# Designing a nanobody against a GyrI-like protein from Tumebacillus

The target, a GyrI-like domain-containing protein: MELPAALRVNAAPQVEGQLLTLPAYQAVGYEFTAPYTARGEAEVLVPRLWFQLLTNIEGMEHVITPVIKRGLALHRESEFTYYVTVGVEQAAEVPEGMIRVEVPEHQYVCFTHVGSVERVSVDETFQRIFEWLKQHRYRRATSIPWIELFDERFNPTVPDNSFDIYIPVVKRDEGE

The starting nanobody (VHH): EVQLVESGGGLVQAGGSLRLSCVASGIDVERTFLAWYRQPPGNERDWVATIWGDMIMYADSVKGRFTVSRDNAKNTLYLQMNSLEPEDTATYYCWDNNNQIWGQGTLVTVSS

Co-folded model of the target and the binder:
């Protein structure tokens, strides 16, 4: 199984529309669910959750190394659930207050976001992804989380970051 | 190369105060996920406090008595320890989460 370059610690290349299959994986972390109408207020929590998670996993057994940091999003009609997670082996015990997330093997398209982590800037990257999906006749898969993958330089306290976005996809028929 | 050098430890009477310093090189303390840990004699290392950007978190046992701060111009992390108790006796370590690097530690002994 070839891992995307963004899962490597040191030299993740920037990508634009790369298709790949990720294997099933497990992660532990924290979650919240919010309606889209409160999205801005809910997103204030994200840096705090990363801070809390990274503080609380120090010394934990069965965390995959190098640490794989995934922000996962499940989107529904009027609300979304967001997860801040780190990758773990099957044997990992779930610390008190955390949850385990299991994600099945699936095909994704990967794009690298470069720039401000502000909502407007990240949304512009998602718009490029959605246009790419339309042009290449893919649709977003349902019930599989969207992934934001962060390398070791990840710092939610500063305005500029780079991270990879994986959108789960299914090929569309030509007439769709 | 990343290095962390702690200083400021020593012998202090219960109820007293000390300020520990952690001078960093090879990183920018303003932007780095940093922590203080301590190791009491004969015991495992215990988390004391963590700082990342404007976020700071303290262990319950030190909350209200210890304060973390930075001097970005000196690239130095501080731990101000007030109202010290004999239970605070330990070697105190600075930790860089990003690079997974410990300092060498500085010993604090609190006597009654």
């Amino acid at each position: 199984m070839e891992l995307p370059a963004a899962l490597r610690v040191n030299a993740a290349p920037q990508v634009e529309g790369q298709l790949l299959t990720l294997p099933a994986y497990q992660a532990v972390g924290y979650e919240f669910t919010a309606p889209y109408t409160a999205r801005g207020e809910a997103e204030v929590l994200v840096p705090r959750l990363w801070f809390q998670l990274l503080t609380n996993i120090e010394g934990m057994e069965h965390v995959i190394t190098p640490v794989i940091k995934r922000g996962l999003a499940l989107h529904r009609e009027s609300e979304f659930t967001y997860y801040v997670t780190v990758g773990v082996e099957q044997a990992a015990e779930v610390p008190e207050g955390m949850i385990r997330v299991e994600v099945p093997e699936h095909q994704y398209v990967c794009f690298t976001h470069v720039g401000s982590v502000e909502r407007v800037s990240v949304d512009e990257t998602f718009q490029r992804i959605f246009e790419w999906l339309k042009q290449h006749r893919y649709r977003r898969a349902t019930s599989i989380p969207w992934i934001e993958l962060f390398d070791e330089r990840f710092n939610p306290t500063v305005p500029d970051n780079s991270f990879d976005i994986y959108i789960p996809v299914v090929k569309r028929d030509e007439g769709e | 190369e990343v290095q962390l050098v702690e200083s400021g430890g020593g012998l202090v009477q219960a109820g007293g105060s000390l300020r520990l310093s952690c001078v960093a090189s090879g990183i920018d303390v303003e932007r780095t996920f940093l922590a203080w840990y301590r190791q009491p004699p004969g015991n495992e290392r215990d988390w004391v406090a963590t700082i990342w950007g404007d976020m700071i978190m303290y262990a319950d046992s030190v909350k209200g008595r210890f304060t973390v701060s930075r001097d970005n111009a000196k690239n130095t992390l501080y731990l101000q320890m007030n109202s010290l108790e004999p239970e605070d006796t330990a070697t105190y370590y600075c930790w860089d989460n990003n690079n997974q690097i410990w300092g060498q530690g500085t010993l604090v002994t609190v006597s009654s």

The target site combined a helical stretch from Pro47 to Ile57, loop residues Glu58, Gly59 and Thr65 to Val67, the strand residue Lys69, and a loop from Glu152 to Thr157. Numbering runs sequentially along each chain, without an antibody scheme.

Every structure, gain and loss described here was computed, and none was measured. Each candidate was built on the incumbent, the best design up to that point, and compared with it. The starting nanobody, the first incumbent, could not be placed reliably on the target.

## F33I + N97Y

The binder's Phe33 in CDR1 and Asn97 in CDR3 had no established contacts. Replacing them was predicted to diminish binding. This candidate also lacked a reliable pose, so no contact explained the decline.

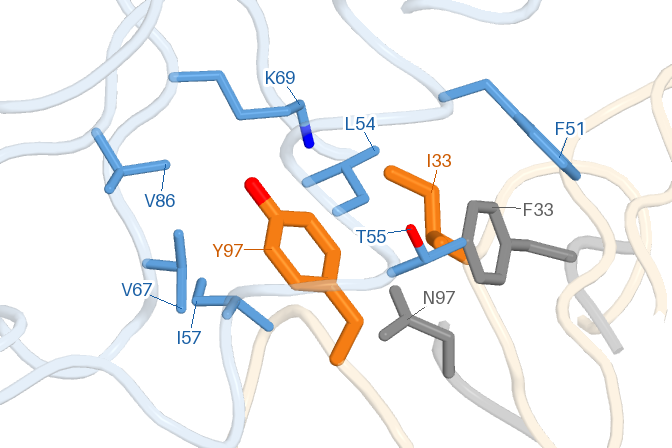
F33I + N97Y near target Phe51, Leu54 and Val67, with old side chains gray, new ones orange and target residues blue. In every panel, a dashed line is a polar contact in that particular model; the description keeps to bonds found in a majority of the models.

## F33T + G53E + I56P

Binder Phe33 changed along with CDR2's Gly53 and Ile56, none with a known partner. Predicted binding diminished, and placement remained uncertain. Proline may have strained CDR2, but the three effects could not be separated.

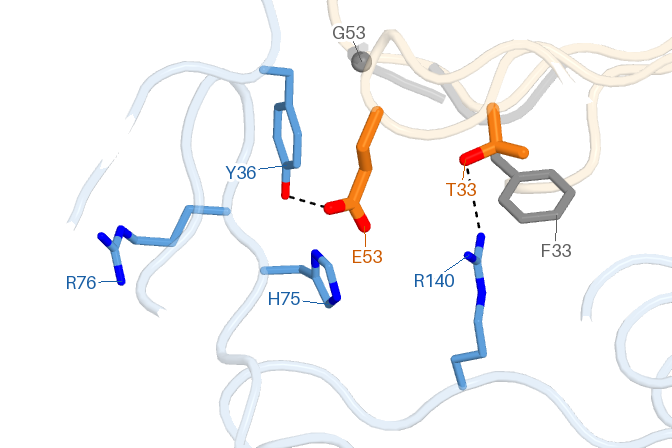
F33T + G53E near target Tyr36, His75, Arg76 and Arg140, with the old binder laid onto the new pose.

## D54A + M57Y

Binder Asp54 and Met57, both in CDR2, likewise had no defined contacts. The pair was predicted to boost binding greatly and became the incumbent.

A credible pose emerged. Binder Ala54 lay against target Thr157 and hydrogen-bonded to it through its backbone, while Tyr57 rested on target Phe51 and hydrogen-bonded to target Arg48. Shedding a charge beside the loop, adding a ring against the helix, or both could have helped.

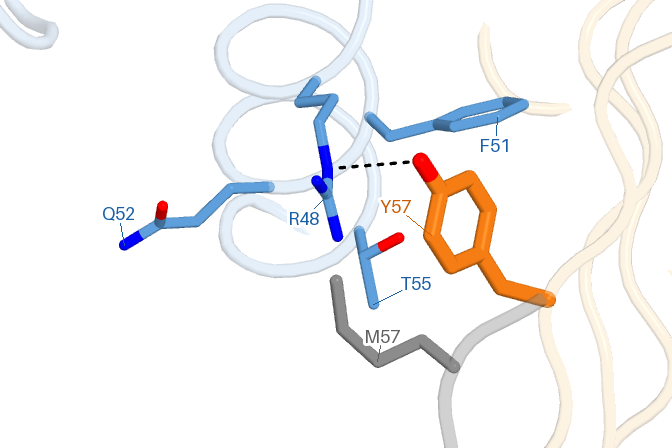
M57Y beside target Arg48, Phe51, Gln52 and Thr55.

## E30G + Y57V

The backbone of binder Glu30 in CDR1 hydrogen-bonded to target Asn155, and binder Tyr57 engaged target Arg48 and Phe51. A large drop in binding was predicted, with no dependable pose. Glycine may have loosened CDR1, and short, branched valine may have fallen short of the helix.

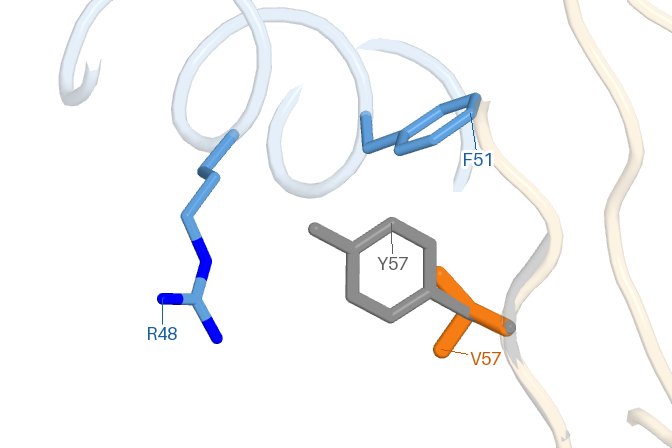
Y57V near target Arg48 and Phe51, overlaid on the incumbent's pose.

## F33L + T50D

Binder Phe33 leaned on target Phe51 and Leu54, and CDR2's Thr50 shared that same Phe51. These changes were predicted to diminish binding sharply, and the pose became uncertain. Aspartate was the likelier cause, since burying a charge against an aromatic ring is costly.

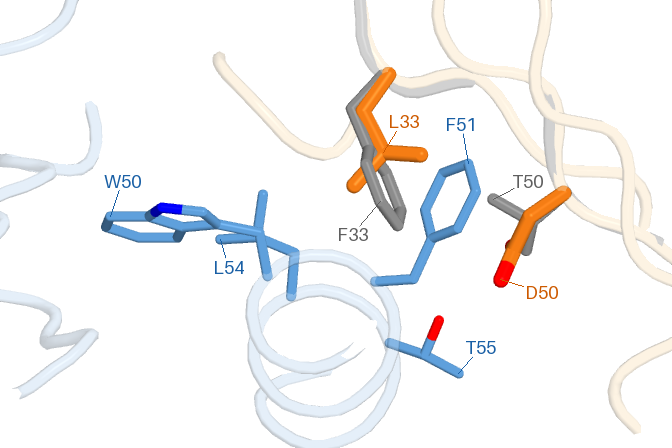
F33L + T50D near target Trp50, Phe51, Leu54 and Thr55, overlaid on the incumbent's pose.

## G26P + R31L

In CDR1, binder Gly26 made no lasting contact. Arg31 hydrogen-bonded to the backbones of target Arg153 and Asp160, and met target Asn155 through both packing and a backbone hydrogen bond. Modelled binding diminished greatly, leaving no trustworthy pose. Leucine cannot supply arginine's side-chain hydrogen bonds, though proline might also have distorted CDR1.

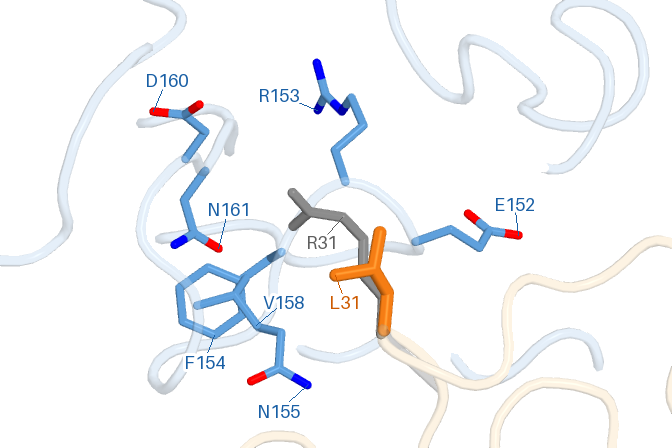
R31L near target Arg153, Asn155 and Asp160, overlaid on the incumbent's pose.

## G53E + N98D + N99S

Binder Gly53 grazed target Asn155 and Thr157, and CDR3's Asn99 brushed target Thr65 and Pro66. Binder Asn98 paired backbone to backbone with target Val67 and hydrogen-bonded to target Lys69 and Glu152.

The combination was predicted to diminish binding severely, and the candidate could not be placed. Asp98 might have repelled target Glu152, or Glu53 might have crowded the target loop.

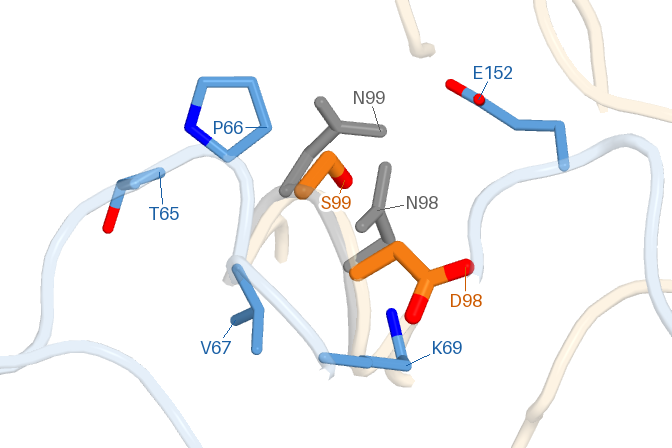
N98D + N99S near target Pro66, Val67, Lys69 and Glu152, overlaid on the incumbent's pose.

## G26L + E30Y

Binder Gly26 had no regular partner, while Glu30 held target Asn155 through its backbone. The prediction was for much diminished binding, without a settled pose. Tyrosine can make the same backbone bond, so that contact alone did not explain the loss.

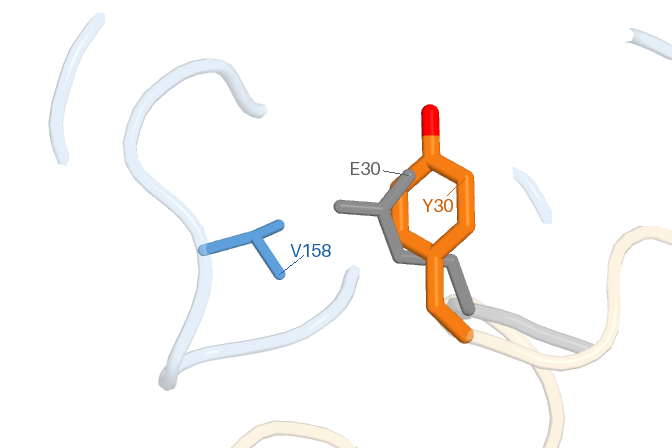
E30Y near target Val158, overlaid on the incumbent's pose.

## D28I + E30H

Binder Asp28 in CDR1 had no persistent target contact, unlike Glu30 with its backbone bond to target Asn155. Binding was predicted to fall steeply, and no reliable pose remained. Three different replacements of Glu30 had now accompanied large losses, suggesting that its side chain mattered, although none was tested alone.

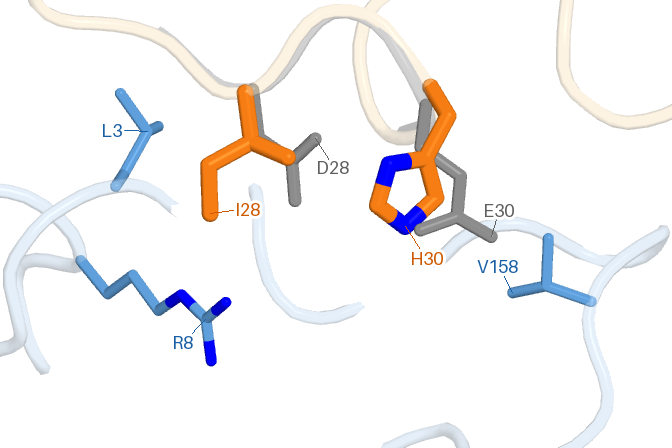
D28I + E30H with target Leu3, Arg8 and Val158, overlaid on the incumbent's pose.

## F33P + I56F

Binder Phe33 covered target Phe51 and Leu54, whereas Ile56 only skimmed that Phe51. This pair was predicted to diminish binding heavily and yielded no convincing pose. Proline offers less hydrophobic reach and lacks a backbone NH, so it may have disturbed both the contact and the end of CDR1.

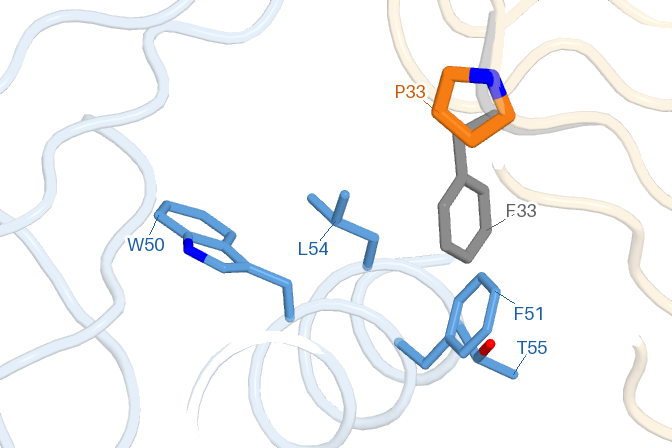
F33P near target Trp50, Phe51, Leu54 and Thr55, overlaid on the incumbent's pose.

## F33L + N99F

Binder Phe33 sat on target Phe51 and Leu54, and Asn99 lightly touched target Thr65 and Pro66. The changes were predicted to boost binding, and both were carried forward.

Binder Phe99 settled on target Pro66, plausibly because aromatic rings stack well against proline. Leu33 kept only target Leu54, which binder Trp52 now also reached, and binder Asn98 gained contact with target Pro66. CDR1 lost Glu30's backbone bond to target Asn155 and Arg31's bond to target Arg153. Leucine's acceptance here pointed to T50D as the problem in the earlier pairing.

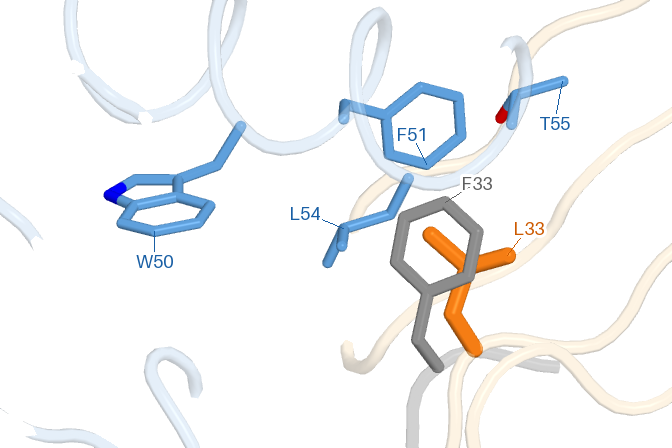
F33L beside target Trp50, Phe51, Leu54 and Thr55.

## I51T + W52R + F99W

In CDR2, binder Ile51 scarcely met target Phe51, but Trp52 nestled among target Trp50, Phe51, Leu54, Phe154 and Pro156. Binder Phe99 lay on target Pro66. Computed binding diminished drastically, and the pose was no longer credible. Putting charged arginine into Trp52's hydrophobic surroundings was the most plausible cause, though it was not isolated.

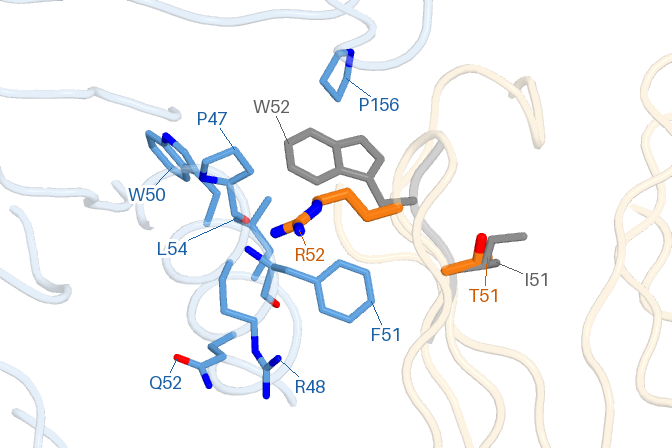
I51T + W52R near target Trp50, Phe51, Leu54 and Pro156, overlaid on the incumbent's pose.

## L33F + A54G + N97T

Binder Leu33 and Asn97 both contacted target Leu54, with Asn97 also hydrogen-bonding to its backbone. Binder Ala54 just reached target Thr157. Together the changes were predicted to diminish binding.

Binder Phe33 regained target Phe51, Gly54 made a backbone bond to target Thr157, and Arg31 recovered its bond to target Arg153. However, Thr97 touched target Leu54 without the hydrogen bond, and Asn98 lost target Pro66. Those losses may have outweighed the gains.

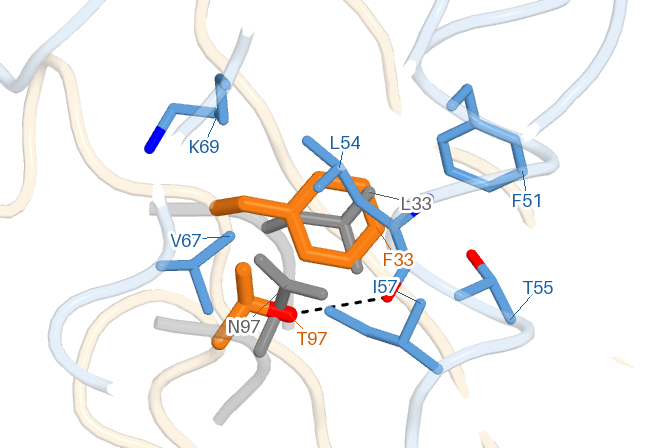
L33F + N97T near target Phe51, Leu54, Ile57 and Val67.

## G26V + I56T + Y57L

Binder Gly26 had no stable contact, Ile56 grazed target Phe51, and Tyr57 now lay against target Arg48 and Phe51. A boost in binding was predicted, making this candidate the incumbent.

Binder Val26 still had no steady partner, and Thr56 remained marginal. Leu57 kept target Phe51, which binder Leu33 now also touched. Tyrosine was therefore dispensable, and leucine may have allowed a closer fit, but no single change could be credited.

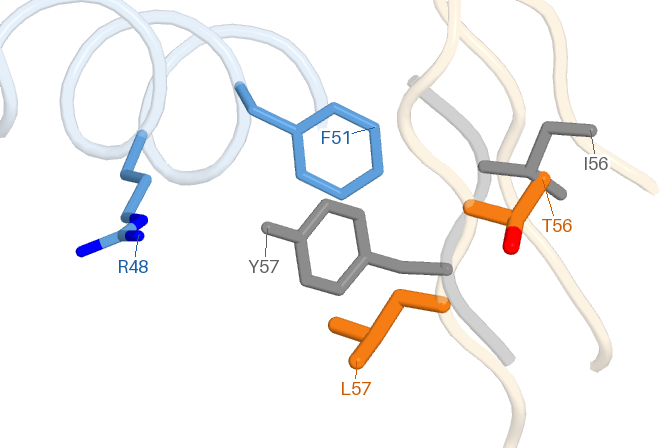
I56T + Y57L beside target Arg48 and Phe51.

## L57I + W95R

Binder Leu57 rested on target Phe51, and Trp95, at the base of CDR3, on target Glu58. The candidate was predicted to diminish binding greatly.

The pose shifted, neither new residue held a steady contact, and binder Glu30 lost the hydrogen bonds it had by then formed with target Asn155 and Thr157. No salt bridge to target Glu58 appeared. Tryptophan's broad face may have mattered more than opposite charge, or isoleucine, branched near the backbone like valine, may have fitted poorly.

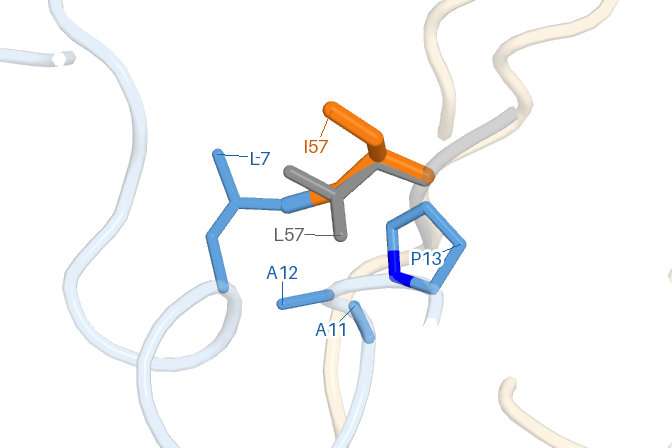
L57I with target Leu7, Ala11, Ala12 and Pro13, with the old binder laid onto the new pose.

## L33K + L57M

Both binder leucines touched target Phe51, and Leu33 also met target Leu54. Predicted binding diminished steeply, with no secure pose. Lysine probably brought an unpaired charge into this hydrophobic patch, although the return to methionine could have contributed.

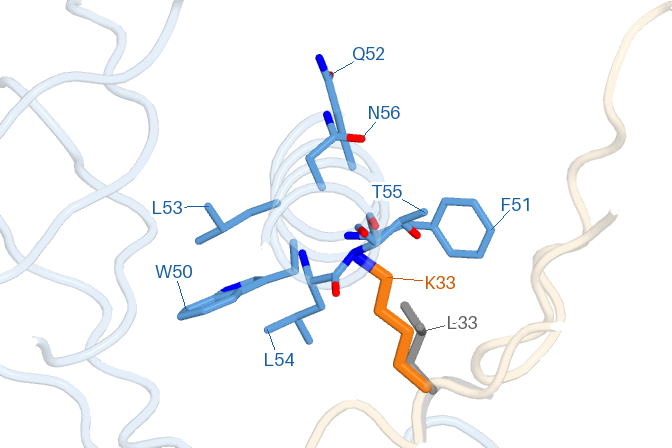
L33K near target Trp50, Phe51, Leu54 and Thr55, overlaid on the incumbent's pose.

## L33F + L57M + N97L

Binder Leu33 and Leu57 shared target Phe51, while Leu33 and Asn97 shared target Leu54, whose backbone Asn97 hydrogen-bonded. These changes were predicted to diminish binding by a wide margin.

Packing nevertheless spread: binder Phe33 added target Thr55, Leu97 added target Ile57 and Val67, and Met57 kept target Phe51. Binder Arg31 gained bonds to target Arg153 and Asn155. But the hydrogen bond from position 97 vanished, as did Glu30's bonds to target Asn155 and Thr157. The extra hydrophobic contact apparently could not replace these polar anchors.

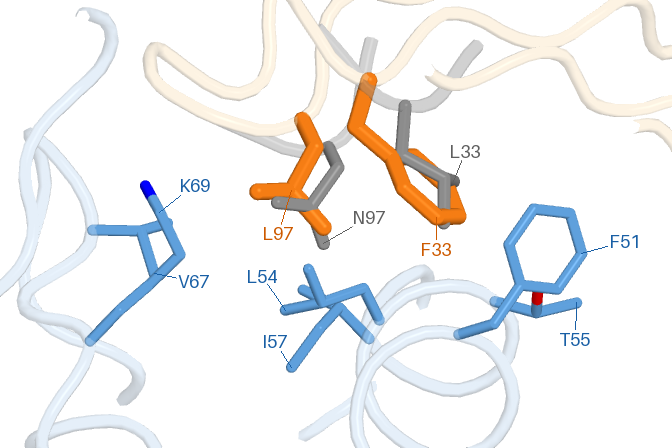
L33F + N97L near target Phe51, Leu54, Thr55, Ile57 and Val67.

## The resulting design and the target's preferences

The best design overall: EVQLVESGGGLVQAGGSLRLSCVASVIDVERTLLAWYRQPPGNERDWVATIWGAMTLYADSVKGRFTVSRDNAKNTLYLQMNSLEPEDTATYYCWDNNFQIWGQGTLVTVSS

It carried G26V + F33L + D54A + I56T + M57L + N99F. Its modelled interface was confident, and it was predicted to bind far better than the start.

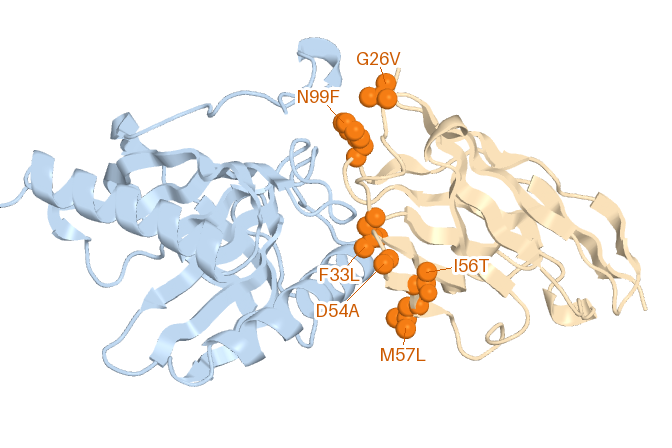
The final complex, with the target pale blue, the binder pale orange and side chains that differ from the start as orange spheres.

The predictions favored hydrophobic cover for the target helix around Phe51 and Leu54, supplied by binder Leu33, Trp52, Met55 and Leu57, with small, neutral Thr50 alongside. Binder Trp47 met target Thr55, and the aromatic Tyr37, Trp95 and Trp102 lay against target Glu58. Neutral alanine at binder position 54 came with the largest gain.

Around that core, they favored specific polar partners. Binder Glu30 hydrogen-bonded to target Asn155 and Thr157, and Arg31 to the backbone of target Glu152. In CDR3, Asn97 bonded to the backbone of target Leu54, and Asn98 to target Val67 and Lys69. Beside them, binder Phe99 offered a ring to target Pro66, and Gln100 lay against target Ile57 and Thr65.

The predictions disfavored charge at binder positions 33, 50, 52, 53 and 95, proline at 26, 33 or 56, valine or isoleucine at 57, and replacement of Glu30, Arg31, Asn97 or Asn98. Because every candidate combined changes, each of these preferences remained an inference.